The target is a YokE-like PH domain-containing protein from Actinomycetes.

Target sequence: MGVPGIPPYEVFATDTTLLCFDGRVLEVFGFNDTHRYHVRQEPRLEFDSGRRPRMSIVTGRDYRHTFSYDPHRLDGLRALADLLARSRPEPPSL

Starting nanobody, numbered sequentially rather than by an antibody scheme: QGQLVESGGGLVQPGGSLRLSCADAGDTFRYNPMAWYRQAPGKERELVARIFPLGGTIYADFVKGRFTISRDNAKSTLYLQMNSLKPEDTAMYYCARYERGDSGKDYWGQGTRVTVSA

A model of the two together, with the target as the first chain:
């Protein structure tokens, strides 16, 4: 999936936030920062609709990184959520 | 040395235009996010614009539609078209290549100077 030299899956959350996943590392390019999550951290996407739609990258017990998304981009963001779910490492013993 | 070379800077009056270029000598140009940053004396380096391999772009708020980032993969060259220049745009402008992978590290050129003054 994440082959070096091949463009990864890319989707904008807003005009200034882009999410990129190469099968091994999820990158969130914000305006002033980049957040990186390896698949072993099992990043998940959560969506909160409302007057100001927000989404979060969630890992582990307590980590959450939250930012805005444009509702018209939601289909692409949900496709990324599904891809991340399919890319999670399997537990060794079930 | 030899990786990223910026050009096109210079002295221009307010309201003028410049086109910056950045030649990437590496062979992976089309696969990397590319960016322009700037740094005025005594200030921190700041993002001006970024362009992604599939053509998406991000601009700083201060750009307000005045600058356009673009790339030419055949020439391995990044561009910044700067219009309606203001004195506060005076800075060293740096080309940056974001290398994906384990560290997610930016590689920088030496910069080209832009001076906007009457």
């Amino acid at each position: 999936m994440g082959v070096p030299g091949i463009p990864p899956y890319e989707v904008f959350a807003t005009d200034t936030t882009l999410l990129c996943f190469d099968g091994r590392v999820l990158e969130v390019f914000g305006f002033n920062d980049t957040h990186r999550y390896h698949v072993r951290q099992e990043p998940r996407l959560e969506f909160d609709s409302g007057r100001r739609p927000r989404m979060s990258i969630v890992t582990g017990r307590d980590y959450r990184h939250t930012f805005s998304y444009d509702p018209h981009r939601l289909d692409g963001l949900r496709a990324l959520a599904d891809l991340l779910a399919r890319s999670r490492p399997e537990p060794p013993s079930l | 040395q030899g990786q990223l070379v910026e050009s096109g800077g210079g002295l221009v009056q307010p309201g003028g235009s410049l086109r910056l270029s950045c030649a990437d000598a590496g062979d992976t140009f089309r696969y990397n996010p590319m960016a322009w940053y700037r740094q005025a004396p005594g200030k921190e380096r700041e993002l001006v614009a970024r362009i992604f391999p599939l053509g998406g772009t991000i601009y700083a708020d201060f750009v307000k539609g005045r600058f356009t980032i673009s790339r030419d993969n055949a020439k391995s060259t990044l561009y910044l078209q700067m219009n309606s220049l203001k004195p506060e745009d005076t800075a060293m402008y740096y080309c940056a290549r974001y290398e994906r992978g384990d560290s997610g590290k930016d590689y920088w050129g030496q910069g080209t100077r832009v001076t906007v003054s009457a």

All structures and outcomes here are computed predictions, and none has been tested by experiment.

The first variant makes two edits to the starting nanobody, Gly56→Val in CDR2 and Gly104→Glu in CDR3. Gly56 only grazes target Phe12, and Gly104 only grazes target Arg36. Under this variant, interaction with the target is predicted to be disfavoured. No reliable bound arrangement emerges. Either site may need glycine's small size or flexibility, but the pair does not show which. The starting design remains the parent, the best design so far and the base for further edits.

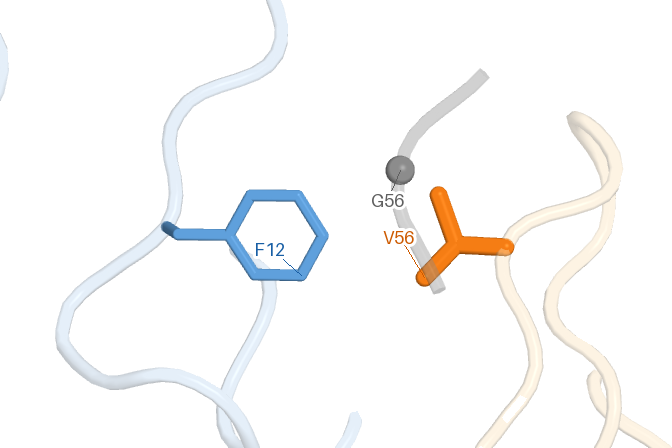
Gly56→Val beside target Phe12, with the old side chain gray, the new one orange and target residues blue. Each close-up shows one of several predicted models, with close polar atoms joined by dashes; the discussion ignores those that don't recur across predictions.

Arg100→Leu and Asp102→Trp both fall in CDR3. Arg100 forms salt bridges with target Glu10 and Glu27, while the backbone of Asp102 hydrogen-bonds to target Arg36. Think of the pair as a predicted downgrade to binding. The binder's placement becomes uncertain. Leucine cannot pair with the glutamates, which is a plausible cause, although the bulky tryptophan may also contribute.

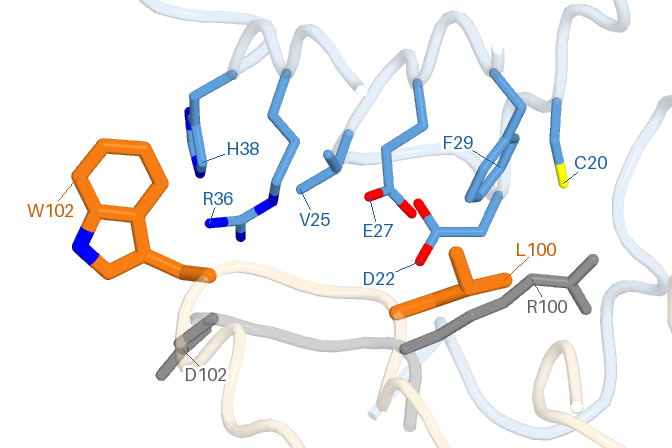
Arg100→Leu and Asp102→Trp near target Asp22, Glu27, Phe29 and Arg36.

Ser103→Gly and Gly104→Ala change neighbouring CDR3 residues, each in marginal contact with target Arg36. This variant is expected to leave the binder less able to bind the target. It yields no dependable model of the complex. Shifting the glycine along by one position may alter how the loop turns, but neither edit can be blamed individually.

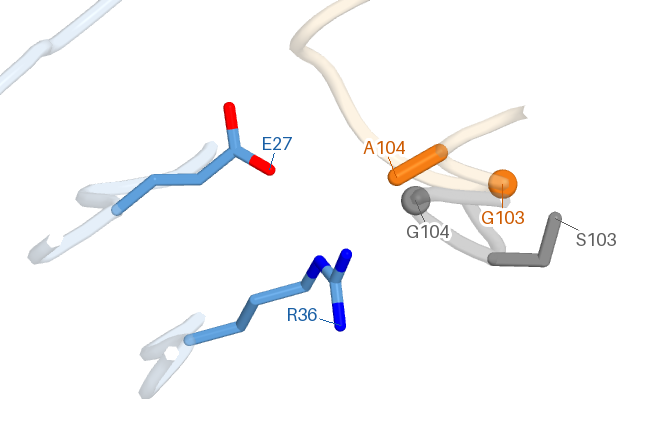
Ser103→Gly and Gly104→Ala with target Glu27 and Arg36.

Phe52→Asp replaces a CDR2 ring that rests against target Leu18 and Phe29. Introduce this edit and what you get is a computed decline in binding. The nanobody has no clear position on the target. The likely reason is that these hydrophobic strand residues suit a broad nonpolar ring, whereas aspartate covers less surface and carries a charge that is costly to bury.

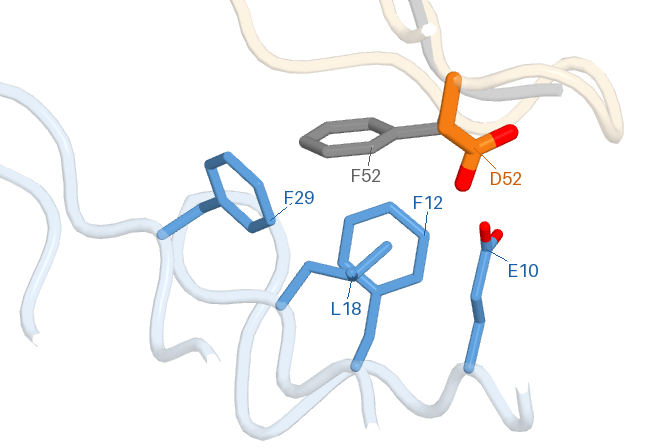
Phe52→Asp laid onto the parent's pose, with target Glu10, Phe12, Leu18 and Phe29.

Phe52→Leu comes together with Tyr98→Val. Phe52 lies against target Leu18 and Phe29, while Tyr98, in CDR3, hydrogen-bonds to target Glu27 and Arg36 and presses against Glu27 and Phe29. With both edits installed, the nanobody is modelled as an inferior binder. Its new contacts cannot be assigned with confidence. Both aromatic rings are gone, along with the tyrosine hydroxyl, so lost packing, lost hydrogen bonding or both could be responsible.

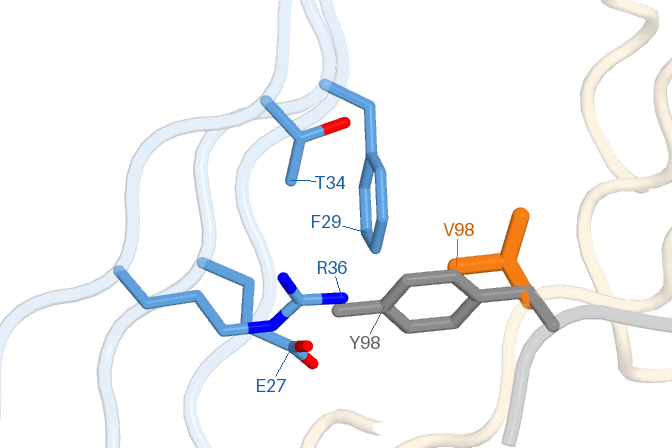
Tyr98→Val with target Glu27, Phe29, Thr34 and Arg36.

Thr28→Ile alters a CDR1 residue that has no consistent contact with the target. Under this variant, the interaction is predicted to be essentially unaffected. Isoleucine makes no lasting contact either, which probably explains why the swap matters little, even though binder Arg100 loses its salt bridge to target Glu27. The edit is not carried forward.

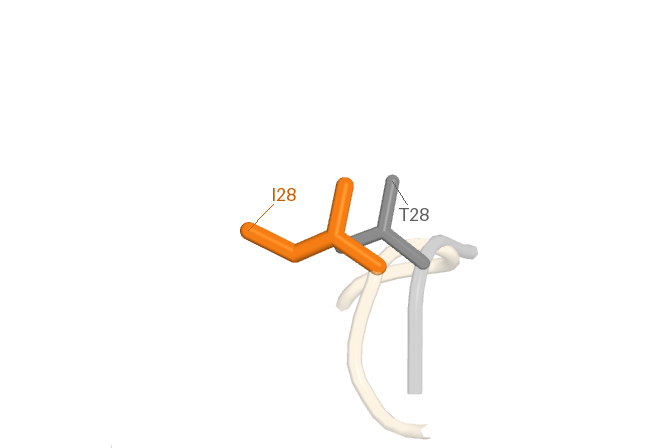
Thr28→Ile, with no target residue close enough to be drawn.

Tyr31→Ile in CDR1 is paired with Leu54→Trp in CDR2. In the parent, Tyr31 has no steady partner and Leu54 leans on target Glu10. Think of these edits as a downgrade to modelled binding. The complex no longer settles into a credible arrangement. Tryptophan may be too large for the space beside Glu10, though the loss of the tyrosine could matter as well.

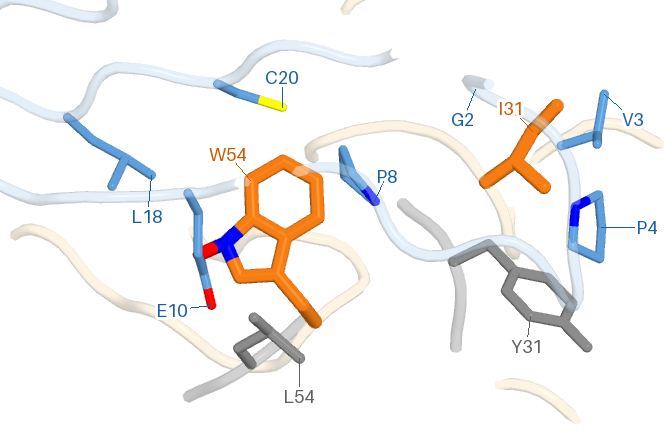
Tyr31→Ile and Leu54→Trp near target Val3, Pro4, Glu10 and Leu18.

Asp102→Gly removes the side chain from the CDR3 residue whose backbone bonds to target Arg36. The variant is predicted to leave the binder less able to engage the target, and its docking is uncertain. Glycine could make the same backbone bond, so that contact alone does not explain the result. Aspartate may help hold the loop in shape or supply a useful charge near the arginine.

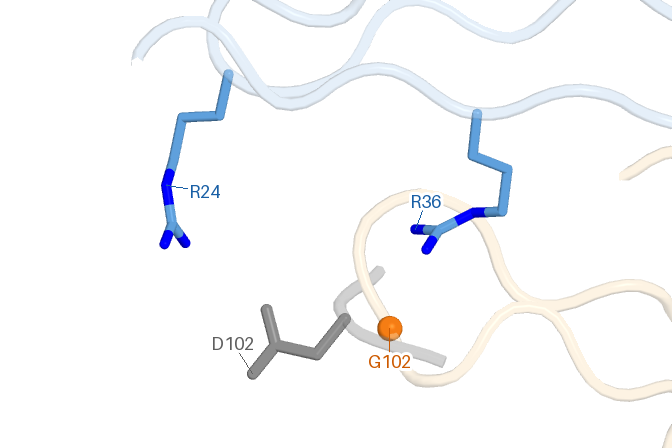
Asp102→Gly with target Arg24 and Arg36.

Phe52→Leu is now made alone, at the position that covers target Leu18 and Phe29. Introduce it and what you get is a decline in predicted binding, with no trustworthy placement on the target. Since leucine is also nonpolar, hydrophobicity by itself seems insufficient here. The size and flat face of phenylalanine probably matter.

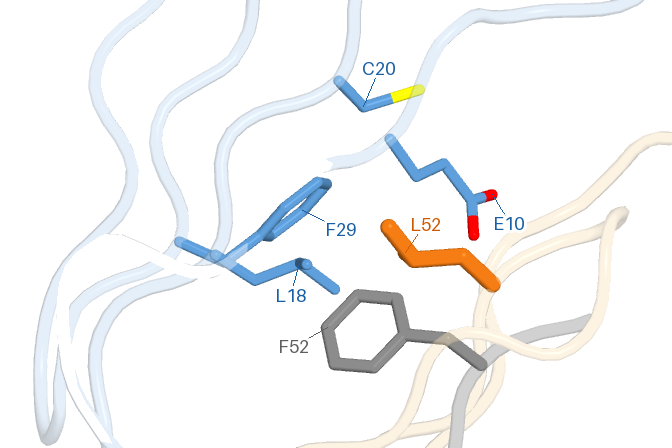
Phe52→Leu with target Glu10, Leu18, Cys20 and Phe29.

Pro53→Ala in CDR2 is combined with Glu99→Asp in CDR3. Pro53 just brushes target Glu10, and Glu99 has no regular contact with the target. With these edits installed, the nanobody is predicted to prove a far superior binder. The backbones of Ala53 and Leu54 now hydrogen-bond to target Glu10, binder Ile58 reaches target Phe31, and binder Arg100 gains a salt bridge to target Asp22. Asp99 still has no steady partner.

Replacing proline frees a backbone NH and loosens the loop, which may let CDR2 meet the Glu10 carboxylate. An indirect contribution from Asp99 cannot be excluded, however. This variant becomes the parent, with both edits retained.

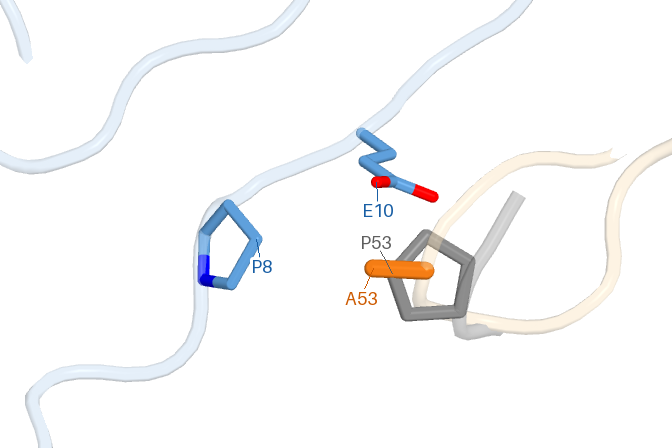
Pro53→Ala with target Pro8 and Glu10.

Ile58→Leu moves the branch point of a CDR2 side chain that sits against target Phe12, Thr16 and Phe31. Under this variant, interaction with the target is expected to be disfavoured. Leu58 keeps Phe12 and Thr16 but loses Phe31. Packing also disappears between binder Pro33 and target Phe29, and between binder Tyr98 and target Thr34. Isoleucine's shape appears to help seat the wider interface, and the parent keeps it.

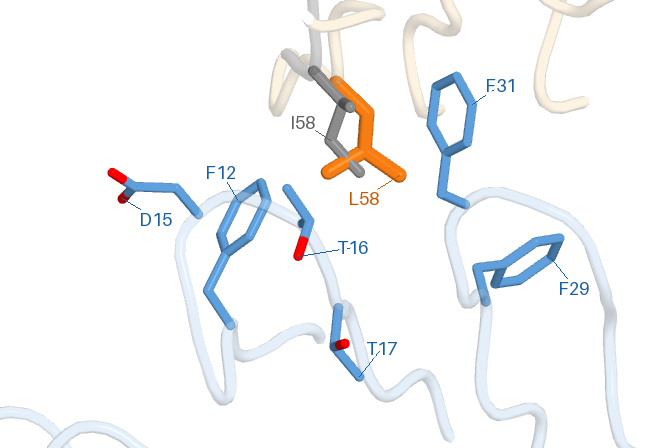
Ile58→Leu among target Phe12, Thr16, Phe29 and Phe31.

Tyr59→Ile in CDR2 is made alongside Ser103→Gly in CDR3. Tyr59 lightly touches target Phe31, as Ser103 does target Arg36. Think of this pair as a predicted upgrade to binding. Ile59 stays at the fringe of Phe31, while the Gly103 backbone hydrogen-bonds to Arg36. Binder Arg100 gives up its salt bridge to target Asp22.

Glycine may let the loop turn its backbone toward the arginine, though neither edit is tested alone. The earlier variant containing Ser103→Gly had a different parent and also lacked Gly104, so context may matter. Both edits pass into the new parent.

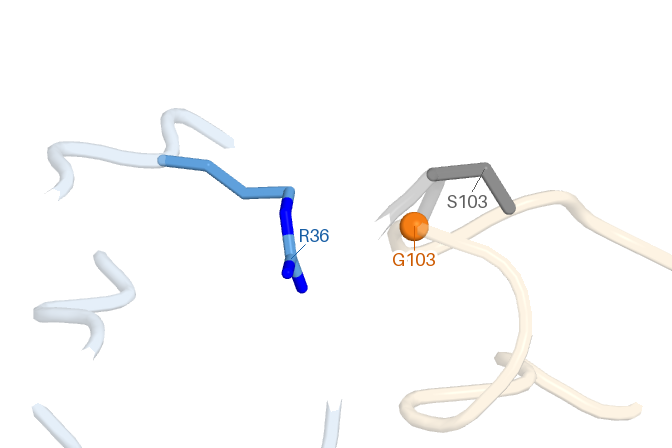
Ser103→Gly beside target Arg36.

Thr57→Ile changes a CDR2 residue that skims target Phe12 and Asp15. This variant is computed to leave the binder better able to bind the target. Ile57 touches the same residues just as lightly, and binder Tyr98 gains packing against target Arg36. The local contacts do not explain the improvement, although a subtle reseating of the binder might. The edit joins the parent.

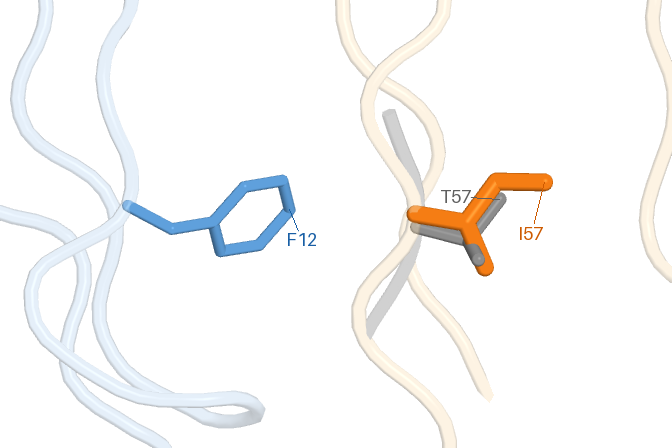
Thr57→Ile beside target Phe12.

Arg100→Leu is next made on its own. In the current parent, this CDR3 arginine lies against target Pro4 and Glu27 and forms a salt bridge with Glu27. Introduce leucine and what you get is a steep decline in predicted binding. No convincing complex remains. Leucine offers nonpolar surface but has neither the reach nor the charge of arginine, which suggests that pairing with Glu27 is central.

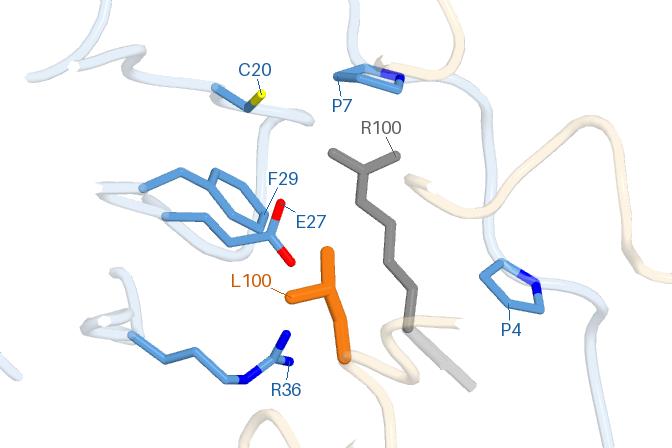
Arg100→Leu laid onto the parent's pose, near target Pro4, Glu27, Phe29 and Arg36.

Phe52→Val and Arg100→Ile put branched aliphatic residues in place of the ring on target Leu18 and Phe29 and the charge at target Glu27. With these installed, the nanobody is expected to prove a far inferior binder. Its position on the target is unresolved. Valine probably covers too little of the hydrophobic patch, and isoleucine cannot form a salt bridge, but their shares of the loss cannot be separated.

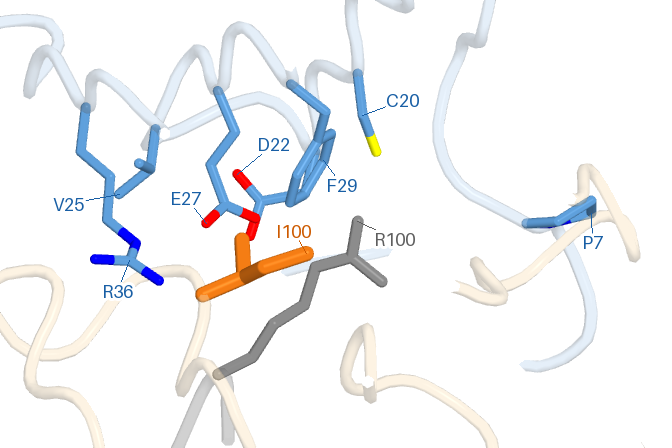
Arg100→Ile near target Asp22, Glu27, Phe29 and Arg36.

Phe52→His and Arg100→Trp place aromatic side chains at the same sites, where Phe52 meets target Leu18 and Phe29 and Arg100 meets target Pro4 and Glu27. Under this variant, the interaction is predicted to be strongly disfavoured. The new contacts are too uncertain to describe. Rings and bulk are apparently not enough, as histidine is smaller and more polar than phenylalanine, and tryptophan is uncharged.

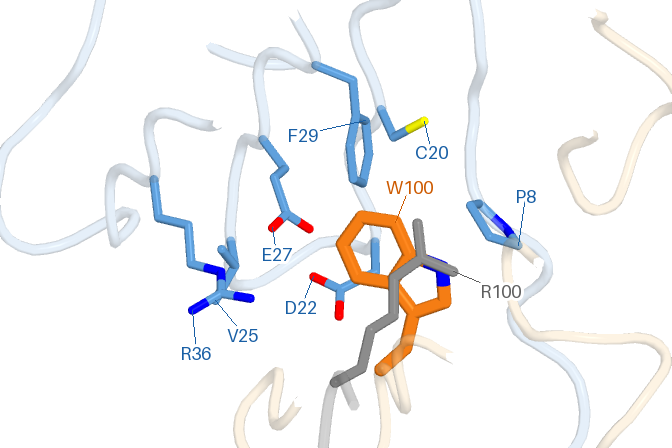
Arg100→Trp near target Cys20, Asp22, Glu27 and Phe29.

Ala53→Asn in CDR2 accompanies Arg100→Val in CDR3. In this parent, Ala53 makes only glancing contact with target Pro7 and Glu10, while Arg100 holds the salt bridge to target Glu27. Think of the pair as a large downgrade to computed binding, with no well-defined bound state. Losing the arginine could account for this, so the effect of asparagine remains unknown. The parent is unchanged.

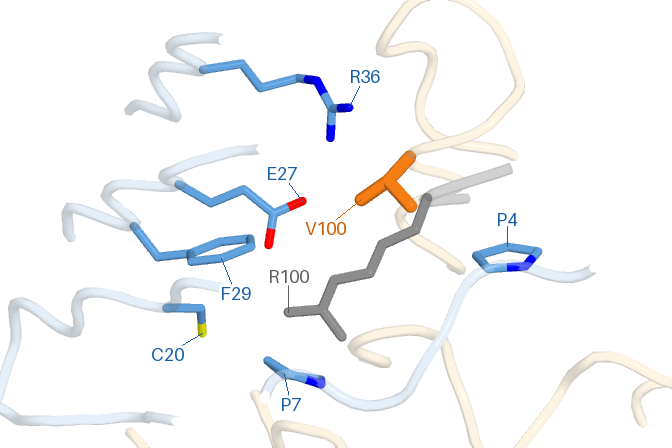
Arg100→Val laid onto the parent's pose, near target Pro4, Pro7, Glu27 and Phe29.

The best design overall carries Pro53→Ala, Thr57→Ile, Tyr59→Ile, Glu99→Asp and Ser103→Gly. It is predicted to bind far better than the starting nanobody, and its interface is modelled with moderate confidence.

Final sequence: QGQLVESGGGLVQPGGSLRLSCADAGDTFRYNPMAWYRQAPGKERELVARIFALGGIIIADFVKGRFTISRDNAKSTLYLQMNSLKPEDTAMYYCARYDRGDGGKDYWGQGTRVTVSA

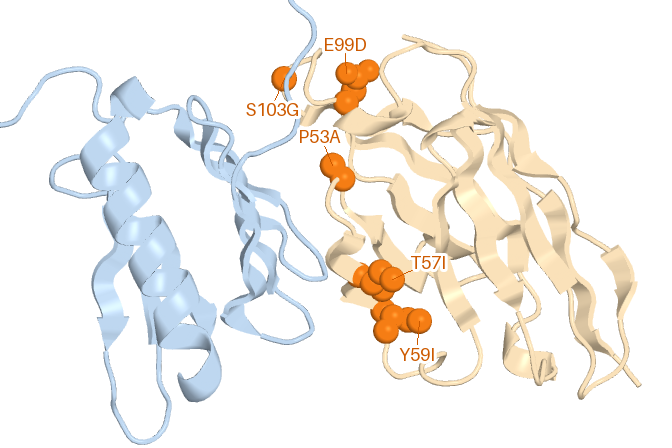
The whole final complex, with the target pale blue, the binder pale orange and side chains that differ from the start as orange spheres.

The predictions favour a binder that covers the target's hydrophobic residues while pairing with the charged ones beside them. Target Leu18 and Phe29 are best served by phenylalanine at binder position 52, with Pro33 and Tyr98 also lying against Phe29. Target Phe31 prefers isoleucine to leucine at binder position 58 and is further covered by framework Leu47 and Ala60. Binder Tyr31, which starts without a steady partner, ends up along the target loop from Val3 to Ile6.

On the polar side, the models favour a long, positive side chain, Arg100, at target Glu27, and a hydrogen-bonding ring, Tyr98, between target Glu27 and Arg36. They also favour backbone hydrogen bonds from binder Leu54 to target Glu10 and from binder Gly103 to target Arg36. Isoleucine at position 57 helps on its own, whereas Ala53 with Asp99, and Ile59 with Gly103, are supported only as pairs.

The predictions argue against replacing binder Phe52 with anything smaller or more polar, removing the charge of Arg100, or trimming Asp102 to glycine. Larger residues at binder positions 54, 56 and 104 also call for caution, although that evidence comes only from combined edits.